A glutamate sits on an exposed strand of a putative secreted protein from Longispora fulva, its charged side chain flanked by valines and its backbone open to hydrogen bonding. That protein is our target, and the binder is a nanobody of 126 residues. All the structures and binding effects described here come from computation, and none from measurement.

The target sequence is: MAVSPEQTVEVVLPERGGTGYRWELEPLPAGVKLVSDRVEPGALPGAPGHRVFTLCASLTADSHVRARLRRSWEPVELTADRFSIRLVR

The starting nanobody is: EVQLQASGGGLVQAGGSLRLSCAASGRSSGYSNTAWFRQAPGKEREFVTAINWSGRITSYTDSVKGRFTISRDNAKNTVYLEMNSLKPEDTAVYYCATHLGGPSRLAFPSGFFDYWGQGTQVTVSS

The predicted pose of the binder on its target:
């Protein structure tokens, strides 16, 4: 099975600072690597910011990248939100 | 400059299906990532689903995953949203929007989208 060309993708998710909630990636599928993980502030004071995951993918099969919004000190069952991206070879 | 026409809304019973279309016209010099947003009365506009210019990357908000399918036909310059197993909670005005931003940056906040279609009403009765 052919491998797709290497691709870079940025995933942009809303994230309000000061609440303790952070987007975190679930384990990445084969062929997908996290290049960077950064927070960008909102345009105005008090406006929600967003988290940007930069991924690099070279796929042999269709894959899913999953993220969840939680506080790191709380059980995963208290995940407030989830998000996923389907990547097609 | 891109002009977007959303269509296909209507009234359906819970459990029913609809197919929305977002046809783009006008000239564009960049890649277009297309998303559907929806806005119910008294609520803020929320992200539903997105597809990148090539159709190889898609995303869905959790509440529609498994029920909604986004696709595109680039020969027709049209993005489709197939909505199955509809629930009263899906009742909203649905908007399509495009982001012309070069590489595969999948921006999900509505402020990252440059062009917006007129909405199409979807009403799901119980």
């Amino acid at each position: 099975m052919a491998v797709s060309p290497e691709q870079t993708v940025e995933v942009v998710l809303p994230e309000r600072g000061g609440t303790g909630y952070r987007w975190e990636l679930e384990p990445l599928p084969a062929g997908v690597k996290l290049v960077s993980d950064r927070v960008e502030p909102g345009a105005l004071p008090g406006a929600p910011g967003h988290r940007v995951f930069t991924l690099c993918a070279s796929l042999t099969a269709d894959s899913h990248v999953r993220a969840r919004l939680r506080r790191s000190w709380e059980p995963v069952e208290l995940t407030a939100d989830r998000f996923s991206i389907r990547l097609v070879r | 400059e891109v002009q977007l026409q959303a269509s296909g809304g209507g009234l359906v019973q819970a459990g029913g299906s609809l197919r929305l279309s977002c046809a783009a016209s006008g000239r564009s010099s960049g890649y277009s990532n297309t998303a559907w947003f929806r806005q119910a009365p008294g609520k803020e506009r929320e992200f539903v689903t997105a597809i990148n210019w090539s159709g190889r990357i898609t995303s869905y908000t959790d509440s529609v995953k498994g029920r909604f399918t986004i696709s595109r036909d680039n020969a027709k310059n049209t993005v489709y949203l197939e909505m199955n197993s509809l629930k009263p909670e899906d009742t909203a005005v649905y908007y399509c929007a495009t982001h012309l931003g070069g590489p595969s940056r999948l921006a999900f906040p509505s402020g990252f989208f440059d062009y917006w279609g007129q909405g199409t009403q979807v009403t799901v009765s119980s």

Residues are numbered sequentially along each chain, not by an antibody scheme, and substitutions are always in the binder. The glutamate is target E10. In the binder's CDR3 loop, R105 forms a salt bridge with it, S104 and L106 pair with the backbone of its strand, and F108, P109 and F112 rest on nearby, mostly nonpolar side chains. In CDR2, R56 and T58 pair with another target strand, at V88 and R86. This nanobody is our first working design, the one each mutant is built on and compared with until something outranks it.

From what the model says, R to M at position 56 with F to I at position 108 likely diminishes binding. Binder R56 hydrogen-bonds to the backbone of target V88, while binder F108 lies against target L13 and F83. The mutant gives up a positive charge and an aromatic ring, but it cannot be placed reliably on the target, and we cannot divide the loss between them.

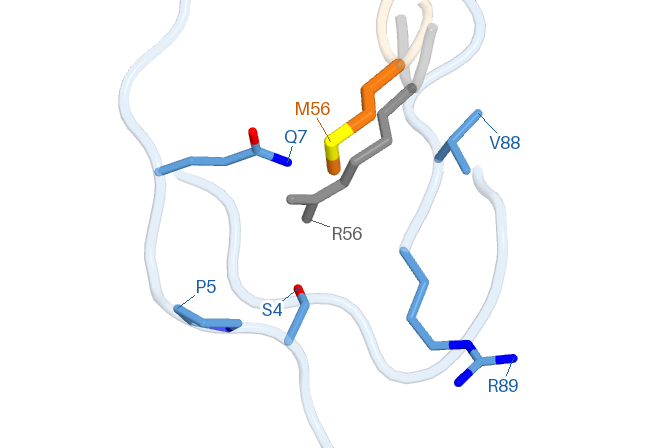
R to M at position 56 near target V88 and R89, with the old side chain gray, the new one orange and target residues blue. Here and below, any dashes link polar atoms that lie close in one sampled model; a bond that most other predictions lack is treated as absent in the text.

Here is the call for R to G at position 56 with F to G at position 112: predicted binding is sharply down. Glycine strips away side chains that touch target V88 in the first case and target V12 and H50 in the second. It may also loosen both loops, though there is no trustworthy structure to check.

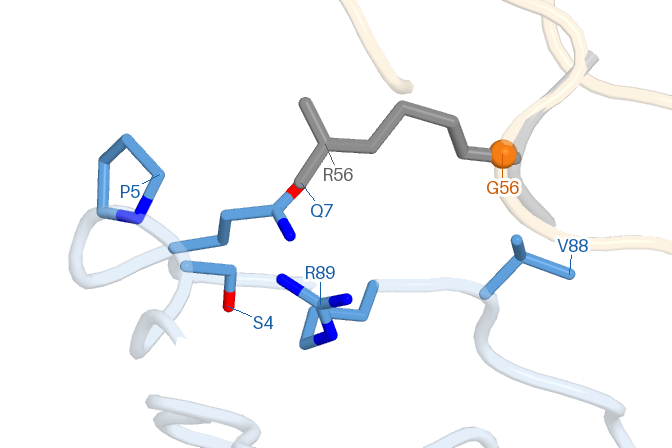
R to G at position 56, laid onto the earlier design's pose, near target V88 and R89.

R to D at position 56 and S to H at position 104, when placed in the working design, shift predicted binding very unfavorably. Aspartate reverses the charge beside target V88, and histidine puts a ring where a small serine lies against target V9. Either could be costly, and the mutant's placement is too uncertain to tell us more.

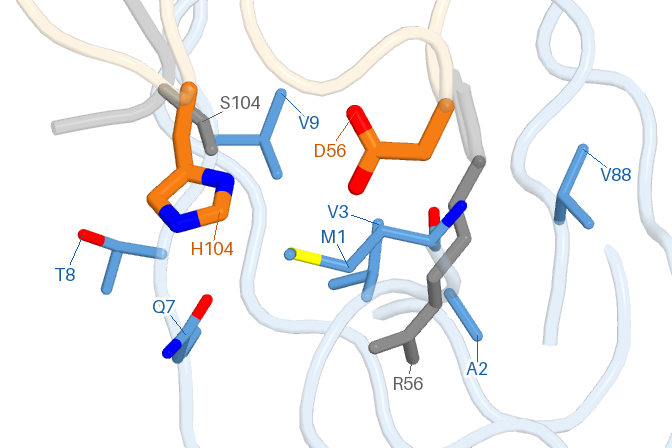
R to D at position 56 and S to H at position 104, with target T8, V9 and V88.

Scoring of A to H at position 107 places it far below the working design in predicted binding. Binder A107 only grazes target V12, which can make the position look free. The histidine mutant has no dependable pose, but a reasonable inference is that its ring does not fit so close to the paired backbones.

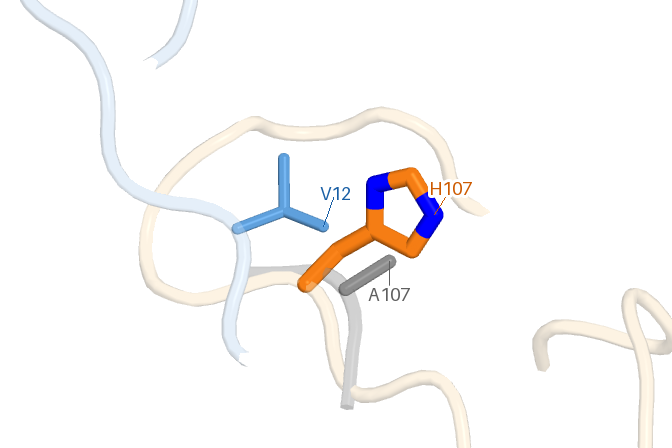
A to H at position 107 beside target V12.

The mutant with R to N at position 105 is scored against the working design, and its predicted binding is judged far worse. Binder R105 lies along target E10 and V12 and forms the salt bridge with E10. Asparagine is shorter and neutral. Its contacts are unresolved, but losing arginine's reach and charge seems to outweigh any relief from the like charge of nearby target R38.

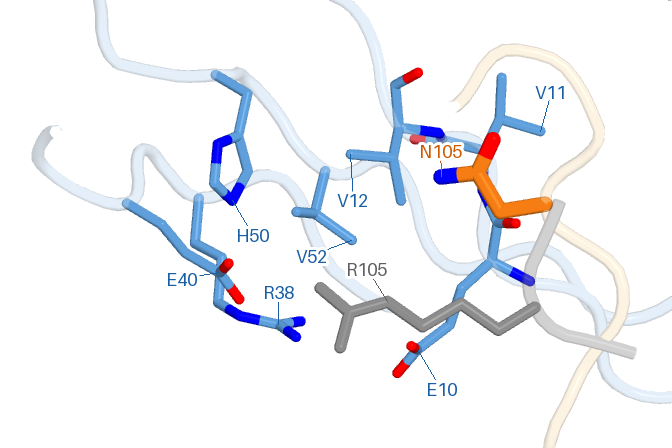
R to N at position 105, laid onto the earlier design's pose, with target E10, V12 and R38.

Swap in R to N at position 105 with L to I at position 106, and the nanobody is predicted to end up a much weaker binder. Binder L106 touches target V9 and I85 and pairs with the backbone of E10 and V12. No reliable complex emerges for the mutant. Since the asparagine is very costly alone, we learn only that isoleucine does not rescue it.

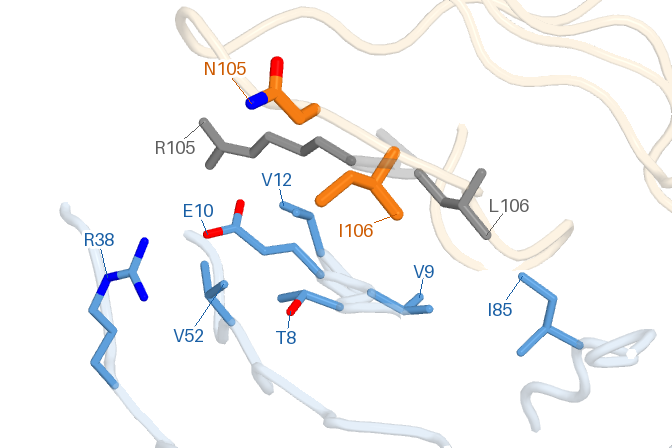
R to N at position 105 and L to I at position 106, with target V9, E10, V12 and I85.

According to the model, P to G at position 109 with F to G at position 112 likely has little effect on binding. Both original residues touch target V12, and F112 also meets target H50. Neither glycine keeps a steady contact, and binder S104 and L106 lose their packing on target V9 and I85, respectively. The contacts do not explain why this costs so little. A tie leaves the working design unchanged.

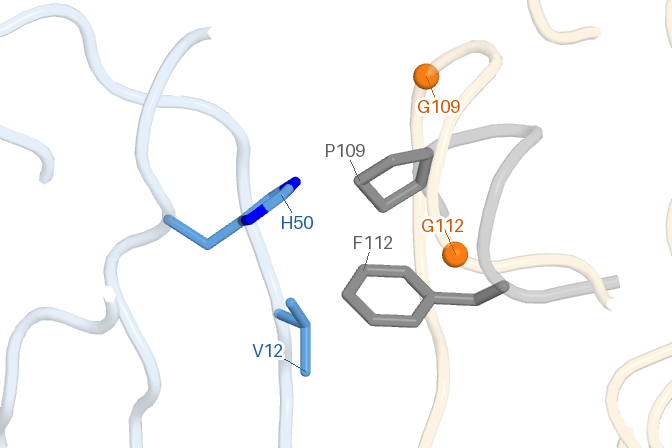
P to G at position 109 and F to G at position 112, with target V12 and H50.

For L to I at position 106 with F to P at position 108, the call is that predicted binding is far down. Proline removes the ring that covers target L13 and F83, and it also restricts the backbone and lacks an amide hydrogen. That makes it a plausible cause, although a double substitution with no settled pose cannot establish it.

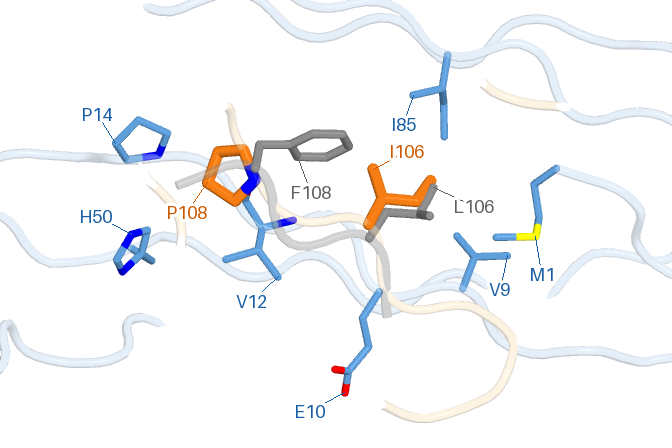
L to I at position 106 and F to P at position 108, with target V9, V12, P14 and I85.

Placed in the working design, S to F at position 104 and F to L at position 108 shift computed binding unfavorably. The first adds bulk beside target V9, while the second offers target L13 and F83 a smaller, nonaromatic partner. Crowding and poorer packing are both possible, but the new contacts cannot be read with confidence.

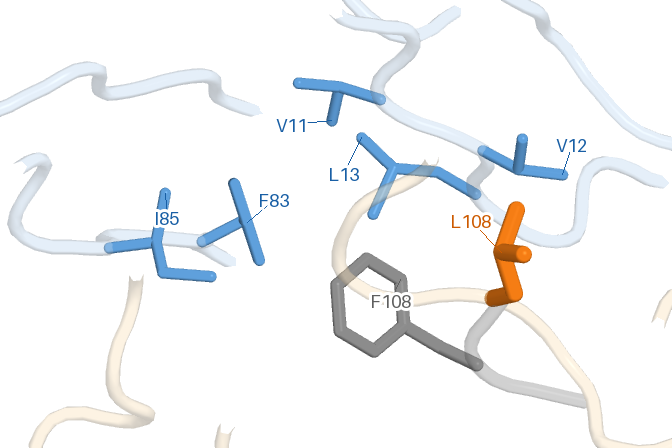
F to L at position 108, with target V12, L13 and F83.

Scoring of R to K at position 56 puts its predicted binding about level with the working design. Lysine keeps the backbone pairing and packing with target V88 and also touches target R89. Arginine's additional hydrogen bond to V88 goes, as does the packing of binder R105 on target E10. Another long, positive side chain appears to serve here, but with no gain it is not carried forward.

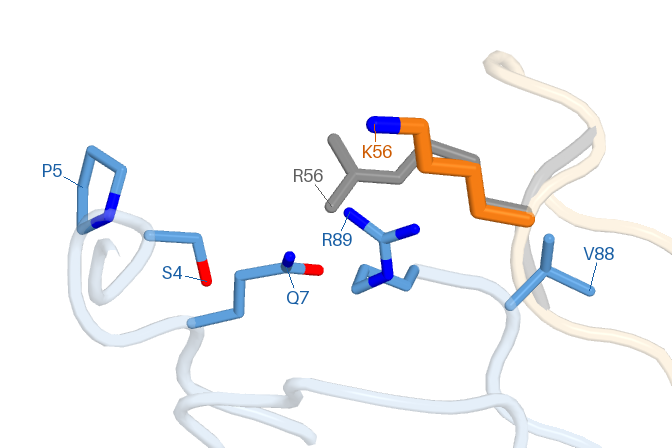
R to K at position 56, with target Q7, V88 and R89.

When R to L at position 56 is scored against the working design, its modelled binding is judged worse. Leucine could in principle pack against target V88 as arginine does, yet the model finds no convincing placement. Set beside the lysine result, this suggests that nonpolar contact alone is not enough.

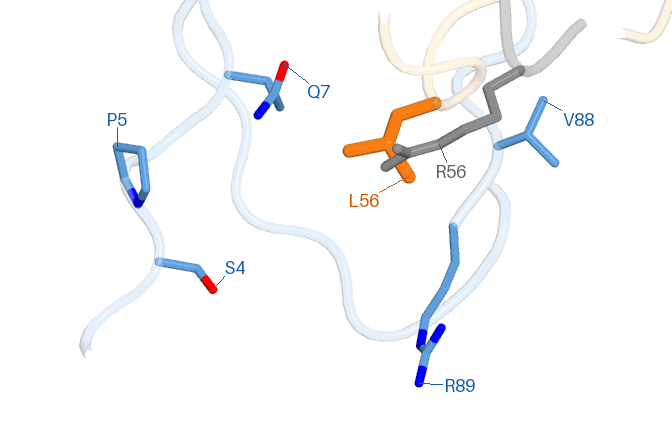
R to L at position 56, with target Q7, V88 and R89.

Swap in R to E at position 56 with A to I at position 107, and the expected result is a far weaker binder. An acid replaces the base beside target V88, and a branched side chain replaces the methyl group near target V12. The pose is uncertain and neither substitution is isolated, though both echo earlier losses at these positions.

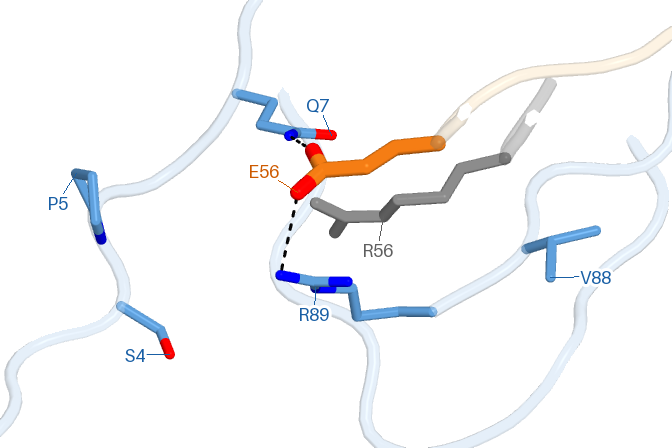
R to E at position 56, with target Q7, V88 and R89.

From what the model says, S to R at position 104 with R to Y at position 105 likely diminishes binding. Tyrosine cannot form the salt bridge with target E10, and an arginine placed a residue earlier apparently does not make up the difference. Neighboring side chains in a strand point opposite ways, which may be why, but we have no firm structure to confirm it.

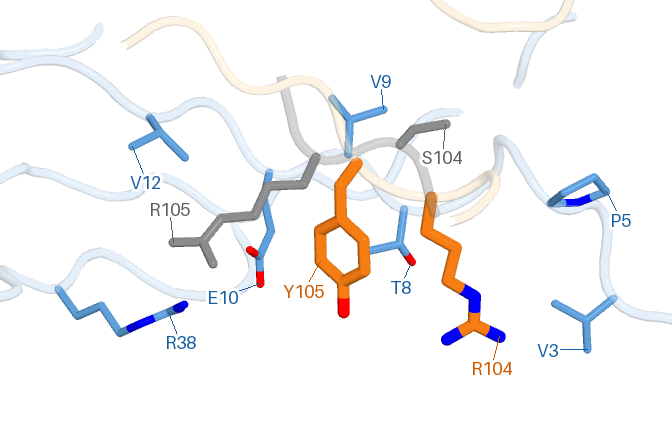
S to R at position 104 and R to Y at position 105, with target V9, E10, V12 and R38.

Here is the call for L to I at position 106 alone: predicted binding is sharply up. Isoleucine keeps the backbone hydrogen bonds with target E10 and V12 and still rests on I85, but no longer on V9. Binder S59 also loses its packing on target F83, and binder R105 on target E10, so the contacts do not explain the gain. Isoleucine's branching near the backbone favors an extended strand and may steady the pairing in this setting. This mutant becomes the working design, and it suggests that the earlier pairs containing I106 suffer from their other substitution.

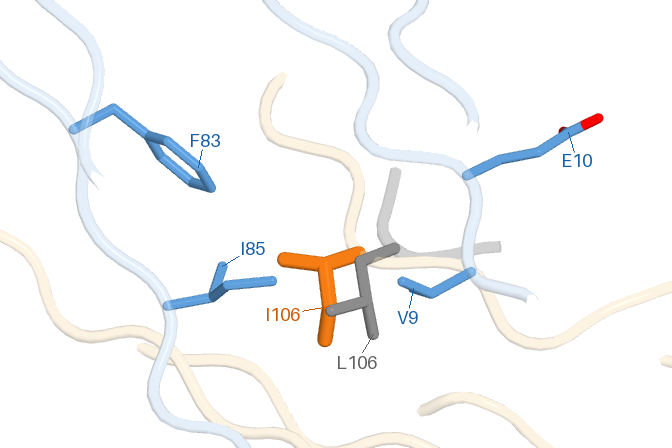
L to I at position 106, with target V9, E10, F83 and I85.

F to G at position 112, when placed in this working design, shifts predicted binding very unfavorably. The ring's contacts with target V12 and H50 vanish, and binder A107 and P109 also come off V12. Packing gained by binder R56, S59 and R105 does not compensate. The ring may hold this part of CDR3 against the target, but that role must depend on context, since the same glycine is tolerated in the starting design when paired with G109.

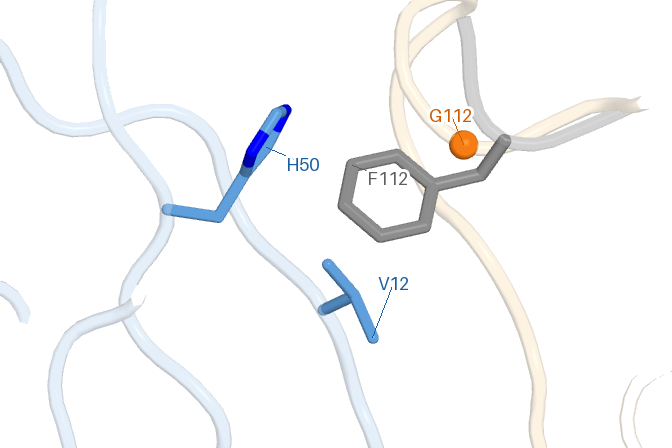
F to G at position 112, with target V12 and H50.

Scoring of F to L at position 112 places it below the working design in predicted binding. Leucine still reaches target V12 and H50, which may be why it costs less than glycine does here. Elsewhere, binder S104 trades packing on target V9 for a hydrogen bond to the backbone of T8, and binder R105 lies against target E10 but close to the positive R38. The working design keeps its phenylalanine.

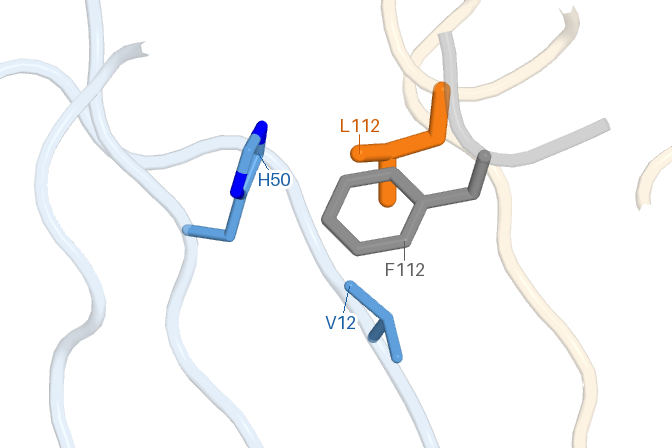
F to L at position 112, with target V12 and H50.

The mutant with I to L at position 106 and F to Y at position 113 is scored against the working design, and its predicted binding is judged better. Leucine keeps the backbone bonds to target E10 and V12 and the packing on I85, while binder I57 loses touch with I85. Neither phenylalanine nor tyrosine at 113 contacts the target steadily, so the interface offers no explanation. Both substitutions are carried forward. The new working design differs from the start only by Y113, which points to an indirect benefit from the tyrosine, perhaps through loop shape.

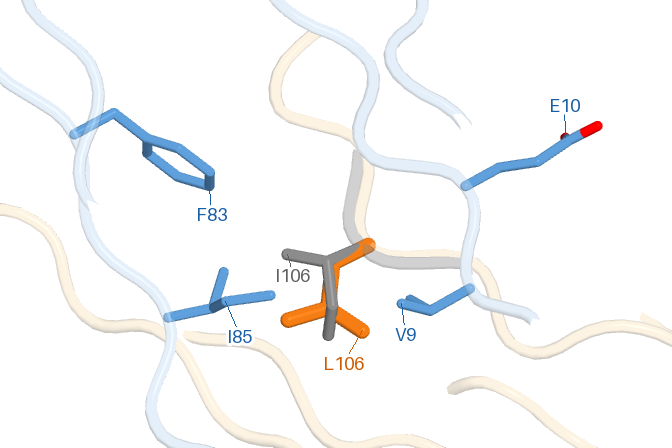
I to L at position 106, with target V9, E10, F83 and I85.

Swap in F to Y at position 108 with G to D at position 111, and the nanobody ends up a stronger binder in the prediction. Tyrosine keeps phenylalanine's backbone bond with target V12 and its packing on L13, P14 and F83. It also reaches target W23 and D81, hydrogen-bonding to the latter, a natural partner for a hydroxyl. Where glycine has no lasting contact, binder D111 touches target A43 and hydrogen-bonds to its backbone and to target H50. Binder I57 and P109 gain packing on target I85 and L13, respectively, while binder R105 leaves target V12. Both substitutions add contacts, so neither takes sole credit, and both are kept.

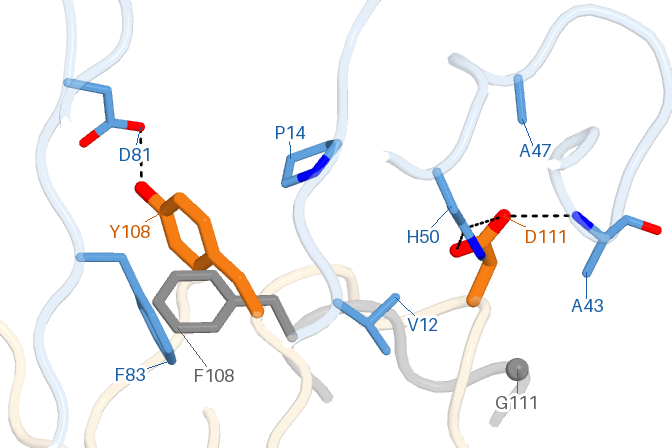
F to Y at position 108 and G to D at position 111, with target P14, A43, H50, D81 and F83.

This last mutant is the best design overall. It differs from the start by F to Y at position 108, G to D at position 111 and F to Y at position 113. Its interface is modelled with confidence, and its predicted binding is far better than the starting nanobody's.

Its sequence is: EVQLQASGGGLVQAGGSLRLSCAASGRSSGYSNTAWFRQAPGKEREFVTAINWSGRITSYTDSVKGRFTISRDNAKNTVYLEMNSLKPEDTAVYYCATHLGGPSRLAYPSDFYDYWGQGTQVTVSS

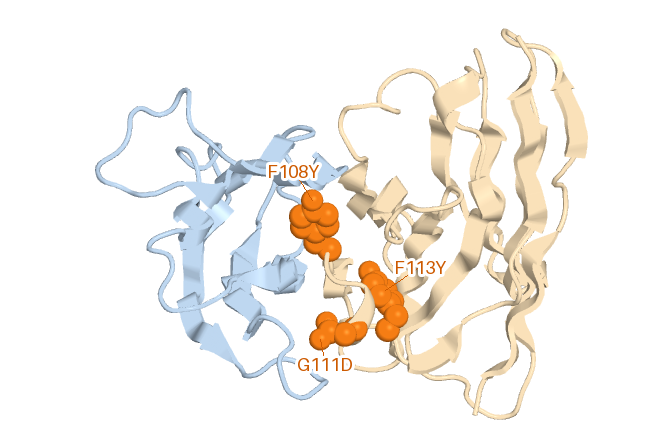
The whole final complex, with the target pale blue, the binder pale orange and the side chains that differ from the start as orange spheres.

For this target, the predictions favor a binder that pairs with both strands: binder positions 104, 106 and 108 along target E10 and V12, and positions 56 and 58 along target V88 and R86. On that backbone they favor a long, positive residue at 56, arginine at 105 facing target E10, and an aliphatic residue at 106 against target I85. Isoleucine is preferred there in the starting sequence, while the best design has leucine along with Y113. They also favor an aromatic ring at 108 over target L13 and F83, best as tyrosine together with aspartate at 111, and phenylalanine at 112 over target V12.

The predictions argue against leucine at 56, asparagine at 105, histidine at 107 and shrinking 112 on its own. Acids at 56, large residues at 104 and nonaromatic residues at 108 also look unfavorable, though that evidence comes only from mutants that carry another substitution as well.